Client: What stands out at this site is one arginine on a strand, a positive charge set among several acidic side chains. The target is [Ribosomal protein bS18]-alanine N-acetyltransferase, a bacterial enzyme that acetylates a ribosomal protein. Here are the two chains.
Target sequence: MIQIQDVVIGLMTPLHLPQVLEIERASYPDPWTQATFMRELNASKIAVTIVAHQDDTVCGYIISWMILEEVHIGNVAVASEYRRHGIGRMMMEWLLEEGIQRGCTFSTLEVRRSNQAAQLMYQNLGFRAVGCRKTYYSEPVEDAIVMLKSL
Starting minibinder: MKNYYEPVEEIKNPSDVYLIIAPFAGVLSPEGIEEMQNILRKVVKEKDEEKKKELIEEFKKLSKKFMDELEENDPEGFQQALQKMFNGGKVQ

Here is the predicted structure of the unmutated complex.
């Protein structure tokens, strides 16, 4: 059983990338490449990429951007063996607090219409549905629900 | 090729701003990113629809300038920005 107090959240580094890429390929049909991750790691002004790890094991990661007063949540991924232990929520809470510290006043994300578990998690974090992007996702094609939280 | 990312003609949802800038995050200098953000701050605050359209056109010109410069000087970064414009950041 994973102990949540043993999970550390921090900025992603190149040392994390082999495991991050494994999770990315397992989680998304159109995964980012290592080159894309490396460029985002170097874009520290607005790109905020974080990992949750236990010792040297990456448990999950978030890709986000802080643009103007917005925290935009891009990818949220948790390795399959670490799911349902609150790690996604833990990373989201860390990131939103970082956004508040940087002067952000709201956060947004897109999520598959069919992904009710993720939507419930975001609702429990204070997000609400505010819109829809038709055919936003591919493989399969699916609408996105746009969710927003005031910070 | 599906047209899932066009420059936003108007900001309808709070997250529309992200769709515009995030493709550039890993490929532009901090100064370039700040230049884009300055125009978008004006767009977000502008209440006059005609002035807002002018600011959006100013932003489109800047975006095109940066894409042209990337294509010339950093072809790999250009391809990354294009890919992100079509696929963005996505929560699954």
């Amino acid at each position: 059983m994973i102990q949540i107090q043993d999970v550390v959240i921090g900025l992603m580094t190149p040392l994390h990338l082999p495991q991050v890429l494994e999770i990315e390929r397992a989680s998304y049909p159109d995964p980012w490449t290592q080159a894309t991750f490396m460029r985002e790691l170097n874009a520290s002004k607005i790109a905020v990429t974080i990992v949750a790890h236990q010792d040297d094991t990456v448990c999950g990661y978030i890709i986000s951007w802080m643009i103007l007063e917005e925290v935009h949540i891009g990818n949220v991924a948790v390795a399959s063996e670490y799911r349902r232990h609150g790690i996604g929520r833990m990373m989201m809470e860390w990131l939103l607090e970082e956004g508040i510290q940087r002067g952000c006043t709201f956060s947004t994300l897109e999520v598959r219409r069919s992904n009710q578990a993720a939507q419930l998690m975001y609702q429990n974090l204070g997000f609400r549905a505010v819109g829809c992007r038709k055919t936003y996702y591919s493989e399969p094609v699916e609408d996105a629900i746009v969710m927003l939280k005031s910070l | 090729m599906k047209n899932y990312y066009e420059p936003v003609e108007e900001i309808k949802n709070p997250s529309d701003v992200y769709l515009i800038i995030a493709p550039f995050a890993g490929v532009l200098s901090p100064e370039g990113i700040e230049e884009m953000q300055n125009i978008l701050r004006k767009v977000v605050k502008e209440k006059d629809e005609e002035k807002k359209k002018e600011l959006i056109e100013e932003f489109k010109k800047l975006s095109k300038k940066f894409m042209d410069e990337l294509e010339e000087n950093d072809p790999e970064g250009f391809q990354q920005a294009l890919q992100k414009m079509f696929n963005g950041g996505k929560v699954q």
The arginine is Arg133 of the target. What holds it?

Consultant: Two residues on the binder's second helix: Asp16 forms a salt bridge with it, and Ser15 a hydrogen bond. Around it lie the target's Glu69, Glu70 and Glu110, and further off a greasier stretch with Trp65, Ile67 and Leu68. Keep in mind that every structure and every binding outcome we discuss comes from a prediction model; no assay has measured any of it.

Client: Then the first round. I'm planning to introduce P30L, V44F and Q92D together. Pro30, on helix 3, packs against the target's Lys45; Val44, on the same helix, only grazes Leu68; Gln92, at the C-terminal end, packs on Tyr28 and hydrogen-bonds to Arg112. What happens to binding?

Consultant: Binding is predicted to decrease, and by a lot. The model no longer places the binder with confidence, so there are no new contacts to read. Phenylalanine is much bulkier than valine, so crowding near Leu68 is one possible cause, but three mutations arrive together and none can be singled out. The starting design remains the working design.

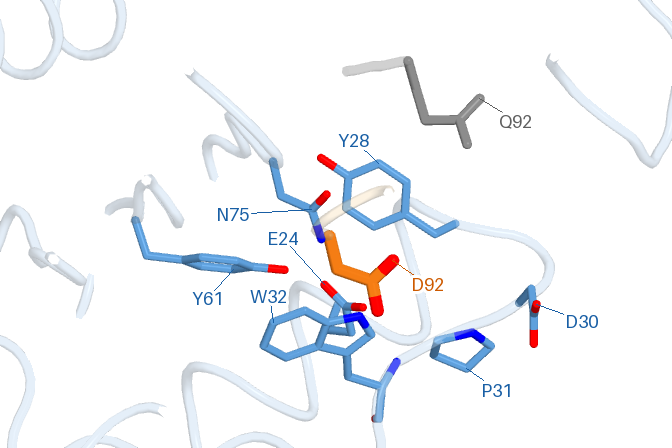
Close-up of Q92D near the target's Tyr28 and Asp30, with the old side chain in gray, the new one in orange and the target's residues in blue. Here and below, any dashes link polar atoms that lie close in one sampled model; the text goes by what most predictions agree on, which may be fewer bonds.

Client: Next, A22L, A25W and V91I. Ala22 and Ala25 sit on helix 2, the first just brushing Ile67 and the second packing on Ile46. Val91, in the C-terminal tail, packs on Gly74. Is complex formation with the target favoured or disfavoured by this set?

Consultant: Strongly disfavoured, according to the prediction. Again the binder has no reliable placement against the target. All three replacements are larger than what they replace, so a shortage of room is a fair inference, though the round can't say at which position. The working design stays as it was.

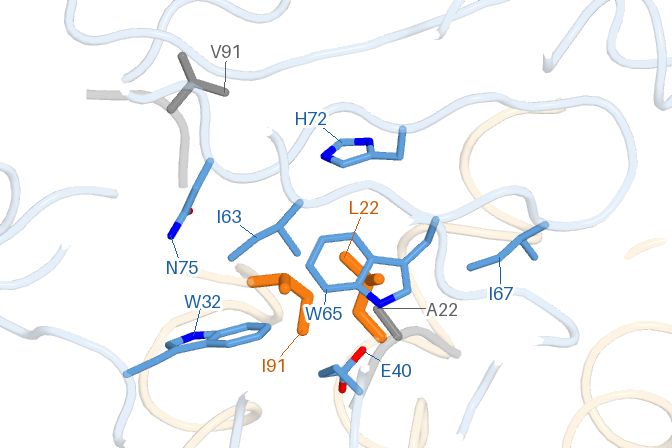
Close-up of V91I and A22L, with the target's Trp65, Ile67 and Asn75 among the residues drawn.

Client: A single mutation now: E76D. Glu76 is on helix 5 and comes only marginally near the target's Arg39. Good or bad for binding?

Consultant: Neither good nor bad, as predicted. Asp76 keeps the same slight approach to Arg39. Elsewhere, Pro14 stops packing on Leu148 and Ser15 loses its hydrogen bond to Arg133, yet the overall prediction hardly moves. The likely reason is that the negative charge is kept at a position that contributes little. The mutation isn't carried forward.

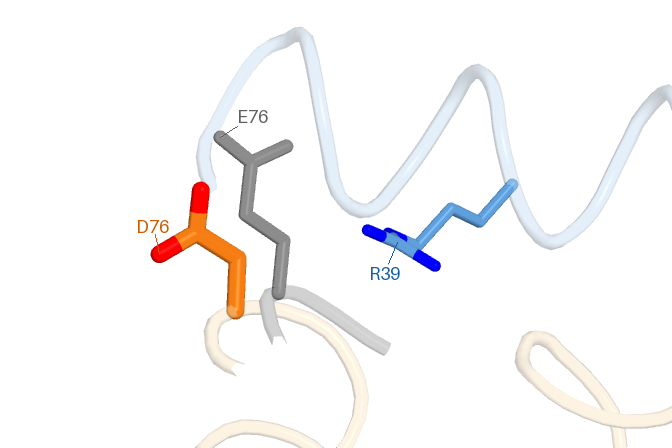
Close-up of E76D beside the target's Arg39.

Client: I'm planning to introduce Q80N. Gln80, also on helix 5, packs on Thr36 of the target. What happens to binding?

Consultant: Binding is predicted to stay put. Asn80 makes only slight contact with Thr36 and Arg39, probably because its side chain is shorter. Tyr18 gains a hydrogen bond to Tyr136, while Pro14 lets go of Leu148 and Ser15 of Arg133. Those shifts come to no clear net change, and the working design keeps Gln80.

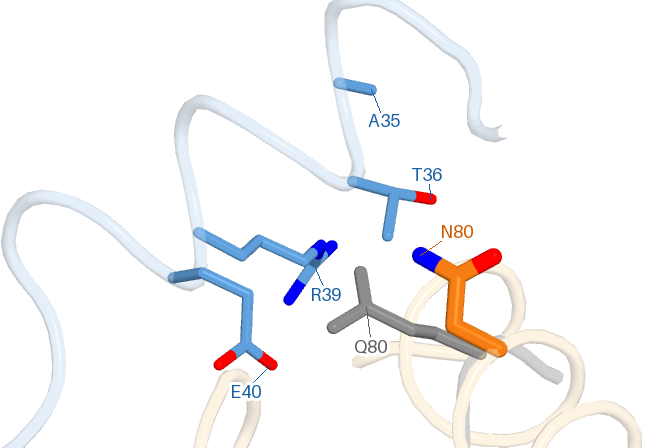
Close-up of Q80N, with the target's Thr36, Arg39 and Glu40 among the residues drawn.

Client: Now three at once: Y4F, Y18D and Q80R. Tyr4 lies in the N-terminal loop without a lasting contact. Tyr18, on helix 2, packs on the target's Trp65, Ile67 and His72. Gln80 packs on Thr36. Is complex formation favoured or disfavoured?

Consultant: Disfavoured, and the predicted loss is large. The model can't settle on a pose. Aspartate is small and charged, so it can't replace tyrosine's broad aromatic surface against Trp65 and Ile67; that makes Y18D a plausible contributor. It isn't proof, because the other two mutations come with it. Nothing is carried forward.

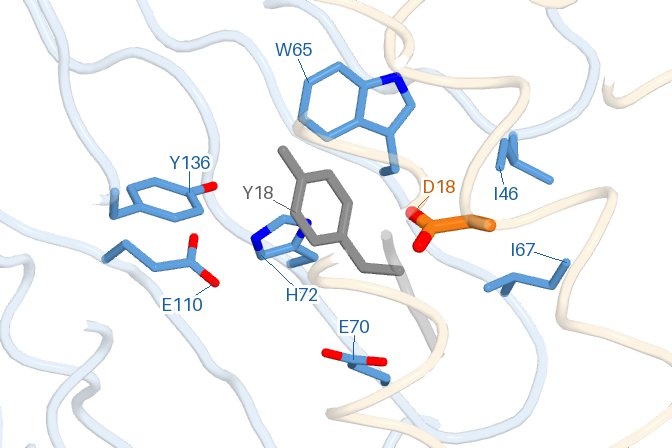
Close-up of Y18D, with the target's Trp65, Ile67, Glu70 and His72 among the residues drawn.

Client: Back to helix 3 with I33M. Ile33 packs on the target's Ile46. Good or bad for binding?

Consultant: Neither, by the prediction. Met33 still packs on Ile46, which fits the exchange of one nonpolar side chain for another. Some neighbours loosen: Tyr18 no longer packs on Trp65, Ala25 on Ile46 or Pro30 on Lys45. Even so, the result is about level, and the working design retains Ile33.

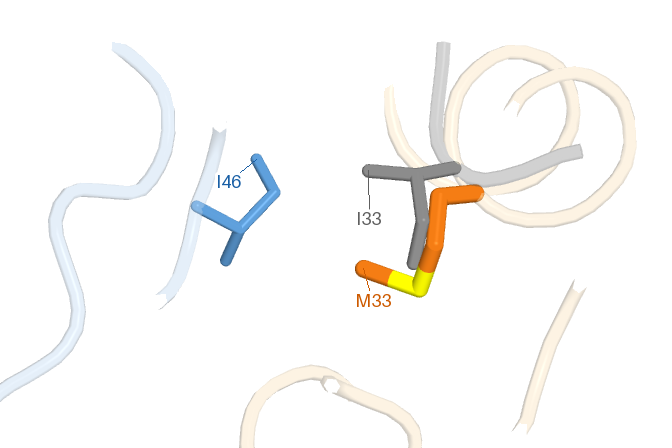
Close-up of I33M against the target's Ile46.

Client: I'm planning to introduce Q37Y. Gln37, one turn further along helix 3, packs on Leu68, and its side chain hydrogen-bonds to that residue's backbone. What happens to binding?

Consultant: Binding is predicted to decrease sharply. This mutation is alone, so the loss belongs to it: with Tyr37 the binder no longer has a trustworthy pose. Tyrosine is considerably larger than glutamine, and my inference is that its ring doesn't fit easily beside Leu68. Gln37 stays.

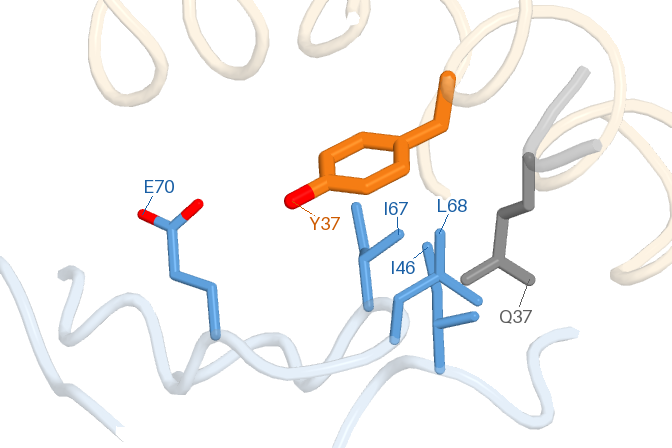
Close-up of Q37Y, with the target's Ile46, Ile67, Leu68 and Glu70 drawn.

Client: What about N87D? Asn87 is in the loop after helix 5 and just reaches the neighbourhood of the target's Asp30. Is complex formation favoured or disfavoured?

Consultant: Neither; formation is predicted to be essentially unaffected. Asp87 does bring a negative charge close to Asp30, which is normally unwelcome. Since the approach is slight, the penalty is probably small. Pro30 also stops packing on Lys45. The working design is unchanged.

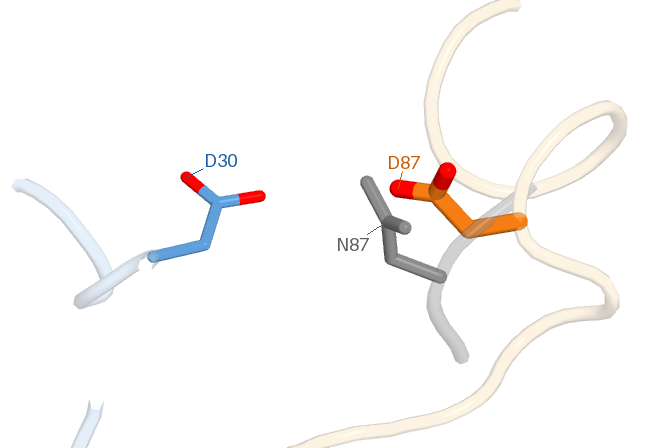
Close-up of N87D near the target's Asp30.

Client: Then K84M. Lys84, on helix 5, forms a salt bridge with the target's Glu40, and this mutation gives that up. Good or bad for binding?

Consultant: Good, by the prediction, and plainly so. Met84 packs on Trp32 and Trp65 instead. A nonpolar side chain suits those two aromatic surfaces, which probably repays the lost salt bridge. Glu40 isn't abandoned either, since Gln80 now hydrogen-bonds to it. Ile33 also picks up Ser44, and Gln92 hydrogen-bonds to Tyr122. Against that, Pro14 loses Leu148, Ser15 loses Arg133 and Pro30 loses Lys45. K84M enters the working design.

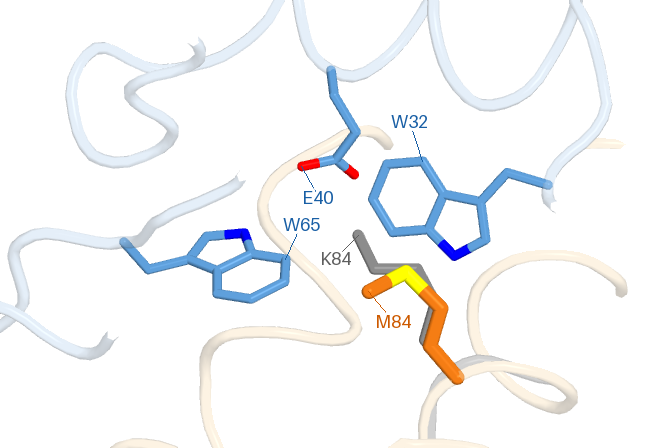
Close-up of K84M, with the target's Trp32, Glu40 and Trp65 drawn.

Client: With Met84 in place, I'm planning to introduce P23E. Pro23 is on helix 2 and has no steady contact with the target. What happens to binding?

Consultant: Binding is predicted to increase, again plainly. The new side chain itself does little: Glu23 only skims Tyr136. The changes are nearby. Ser15 regains its hydrogen bond to Arg133, and Tyr18 now packs on Glu70 and Phe106. In exchange, Ser15 leaves Thr108, Val17 leaves Leu68 and Tyr18 leaves His72. These contacts don't really explain why a glutamate at 23 helps. The working design now carries both K84M and P23E.

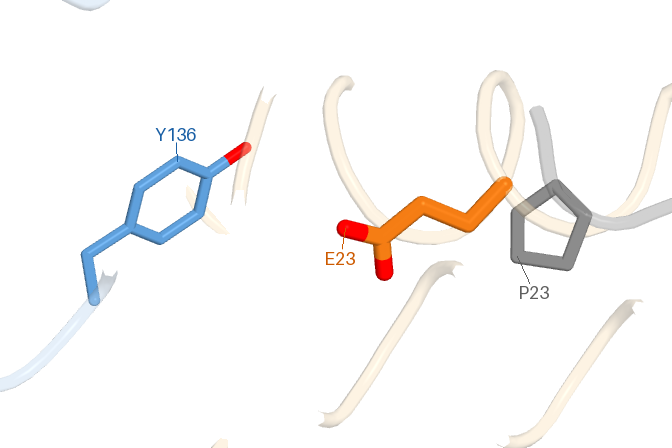
Close-up of P23E near the target's Tyr136.

Client: Next is E9D. Glu9 sits on helix 1, with no steady contact to the target. Is complex formation favoured or disfavoured?

Consultant: Neither; the prediction is about the same. Asp9 has no steady contact either, and the charge is unchanged, so there is little reason to expect an effect. Glu9 stays.

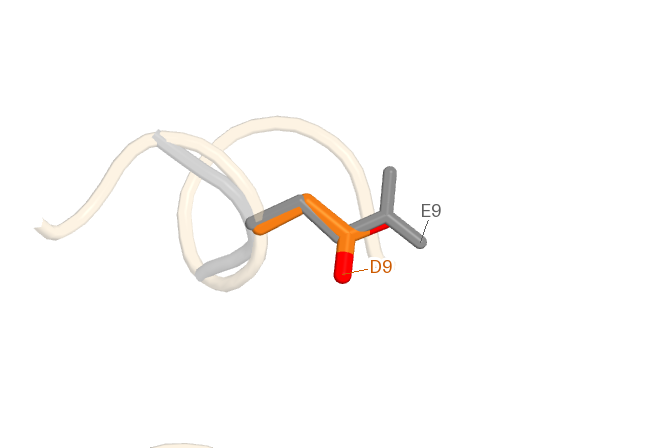
Close-up of E9D, where no target residue is near enough to be drawn.

Client: Another set of three: Y18H, Q80M and G88S. In the working design Tyr18 packs on the target's Ile67, Glu70 and Phe106 and hydrogen-bonds to Glu69. Gln80 packs on Thr36 and Arg39 and hydrogen-bonds to Glu40. Gly88, in the loop after helix 5, shares a backbone-to-backbone hydrogen bond with Tyr136. Good or bad for binding?

Consultant: Bad, and the predicted drop is large. No dependable pose survives. Methionine can't hydrogen-bond to Glu40 as glutamine does, and that may be part of the cost, but the three mutations can't be separated. The working design keeps Tyr18, Gln80 and Gly88.

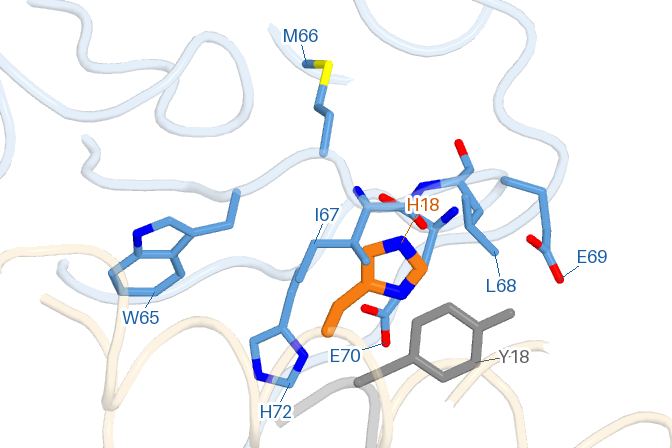
Close-up of Y18H, with the target's Trp65, Ile67, Glu69 and Glu70 among the residues drawn.

Client: I'm planning to introduce A25M, on its own. Ala25 packs on Ile46 from helix 2. What happens to binding?

Consultant: Binding is predicted to decrease greatly, with the pose lost. Methionine is nonpolar, like Ile46, so polarity is an unlikely culprit. Size is the better inference: the space beside Ala25 seems too tight for a longer side chain. That also fits the earlier set containing A25W, without proving which mutation harmed that one. Ala25 remains.

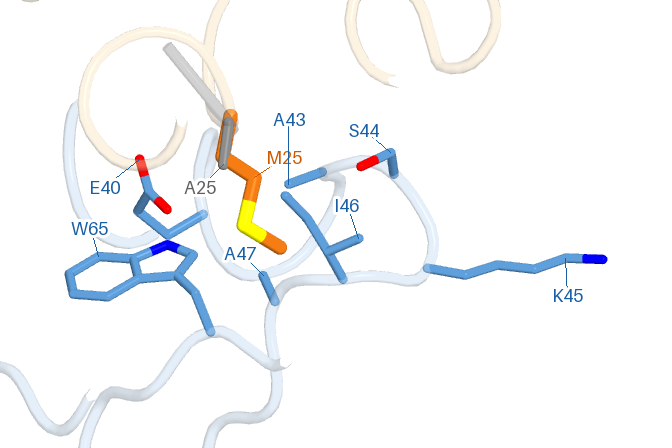
Close-up of A25M, with the target's Glu40, Lys45, Ile46 and Trp65 among the residues drawn.

Client: And L40W? Leu40, on helix 3, packs on the target's Leu68. Is complex formation favoured or disfavoured?

Consultant: Strongly disfavoured, by the prediction. This time there is a pose to inspect, and Trp40 still packs on Leu68. Tyr18 gains contact with Leu68 and Gln37 with Ile67, while Leu19 loses Arg133. That single loss hardly accounts for so large a drop, so the contacts leave it unexplained. Leu40 stays.

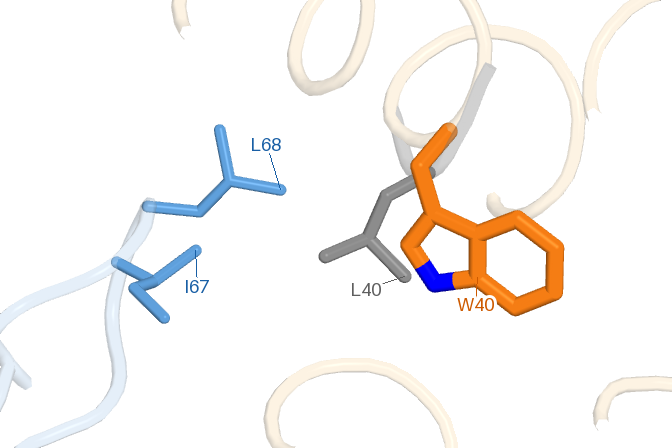
Close-up of L40W against the target's Ile67 and Leu68.

Client: Now Q37L, A81L and Q83H together. In the working design Gln37 packs on Leu68, without its earlier hydrogen bond. Ala81, on helix 5, has no steady target contact, and Gln83, on the same helix, barely reaches Asp30. Good or bad for binding?

Consultant: Good, by the prediction, and clearly. Leu37 still packs on Leu68, His83 packs on Asp30 and hydrogen-bonds to it, and Leu81 still has no steady contact. Nearby, Glu34 forms a salt bridge with Lys45 and packs on it, as does Ile33 by packing alone. Gly89 loses its backbone hydrogen bond to Tyr136, Lys90 loses Asn75 and Val91 loses Tyr122. The new polar contact at Asp30 may contribute, but the credit belongs to the set. All three mutations are carried forward.

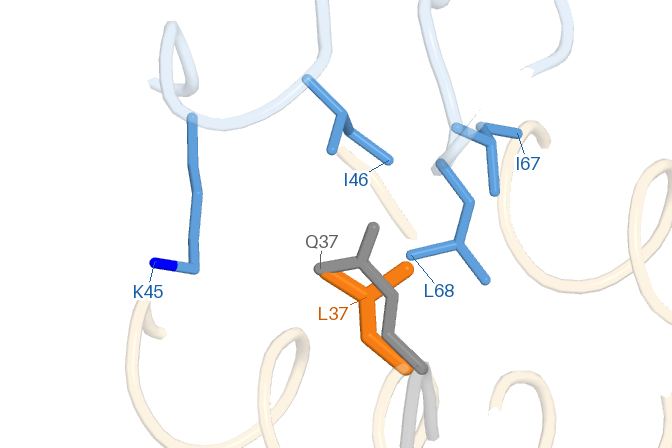
Close-up of Q37L, with the target's Lys45, Ile46, Ile67 and Leu68 drawn.

Client: So where does that leave us?

Consultant: This is the overall best, with K84M, P23E, Q37L, A81L and Q83H, and it is predicted to bind far better than the starting design.
Final design: MKNYYEPVEEIKNPSDVYLIIAEFAGVLSPEGIEEMLNILRKVVKEKDEEKKKELIEEFKKLSKKFMDELEENDPEGFQQLLHMMFNGGKVQ

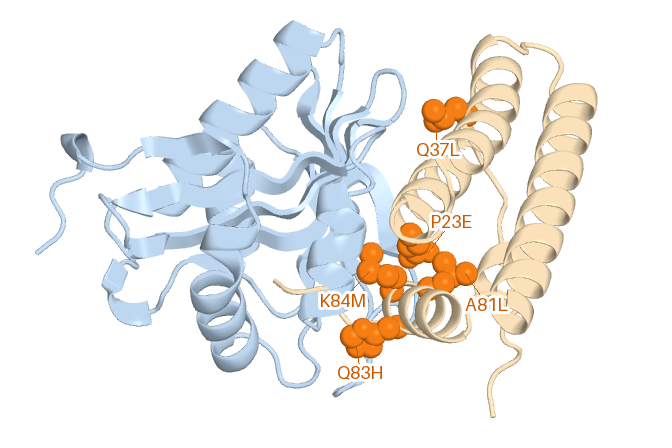
The whole final complex, target in pale blue and binder in pale orange, with the side chains that differ from the start shown as orange spheres.

Client: What does this target want from a binder?

Consultant: The predictions favor a nonpolar core with polar anchors around it. On helix 3, Ile33, Leu37 and Leu40 cover Ile46 and Leu68. Position 33 accepts methionine as well, but tyrosine at 37 and tryptophan at 40 each cost a lot alone. Leucine at 37 is promising, though it was only seen alongside two other mutations.

Client: And helix 2?

Consultant: Keep position 25 small; methionine alone is enough to lose the pose. Small is also the cautious choice at 22, where the evidence is mixed with other changes. Tyr18 offers an aromatic surface to Ile67 and Phe106 plus a hydrogen bond to Glu69. Both sets that replaced it did badly, but neither isolates it. Glutamate at 23 is favored, for reasons the contacts don't show.

Client: The charged and polar spots?

Consultant: Asp16 and Ser15 serve Arg133, Asp74 pairs with Arg39, and Glu34 with Lys45. None of those four was mutated, so their value is inferred from contacts. On helix 5, put a nonpolar side chain at 84, against Trp32 and Trp65. A residue at 83 that can hydrogen-bond to Asp30 looks useful, with the same shared credit. Gln80 reaches Thr36 and Glu40; asparagine is tolerated there, while arginine and methionine appeared only in sets that failed.

Client: And what should I avoid?

Consultant: Mainly, adding bulk where the helices already lie close to the target, and assuming every salt bridge is worth keeping: Lys84's was worth trading. Small, charge-preserving changes at the edge, at 9 or 76, are predicted to matter little.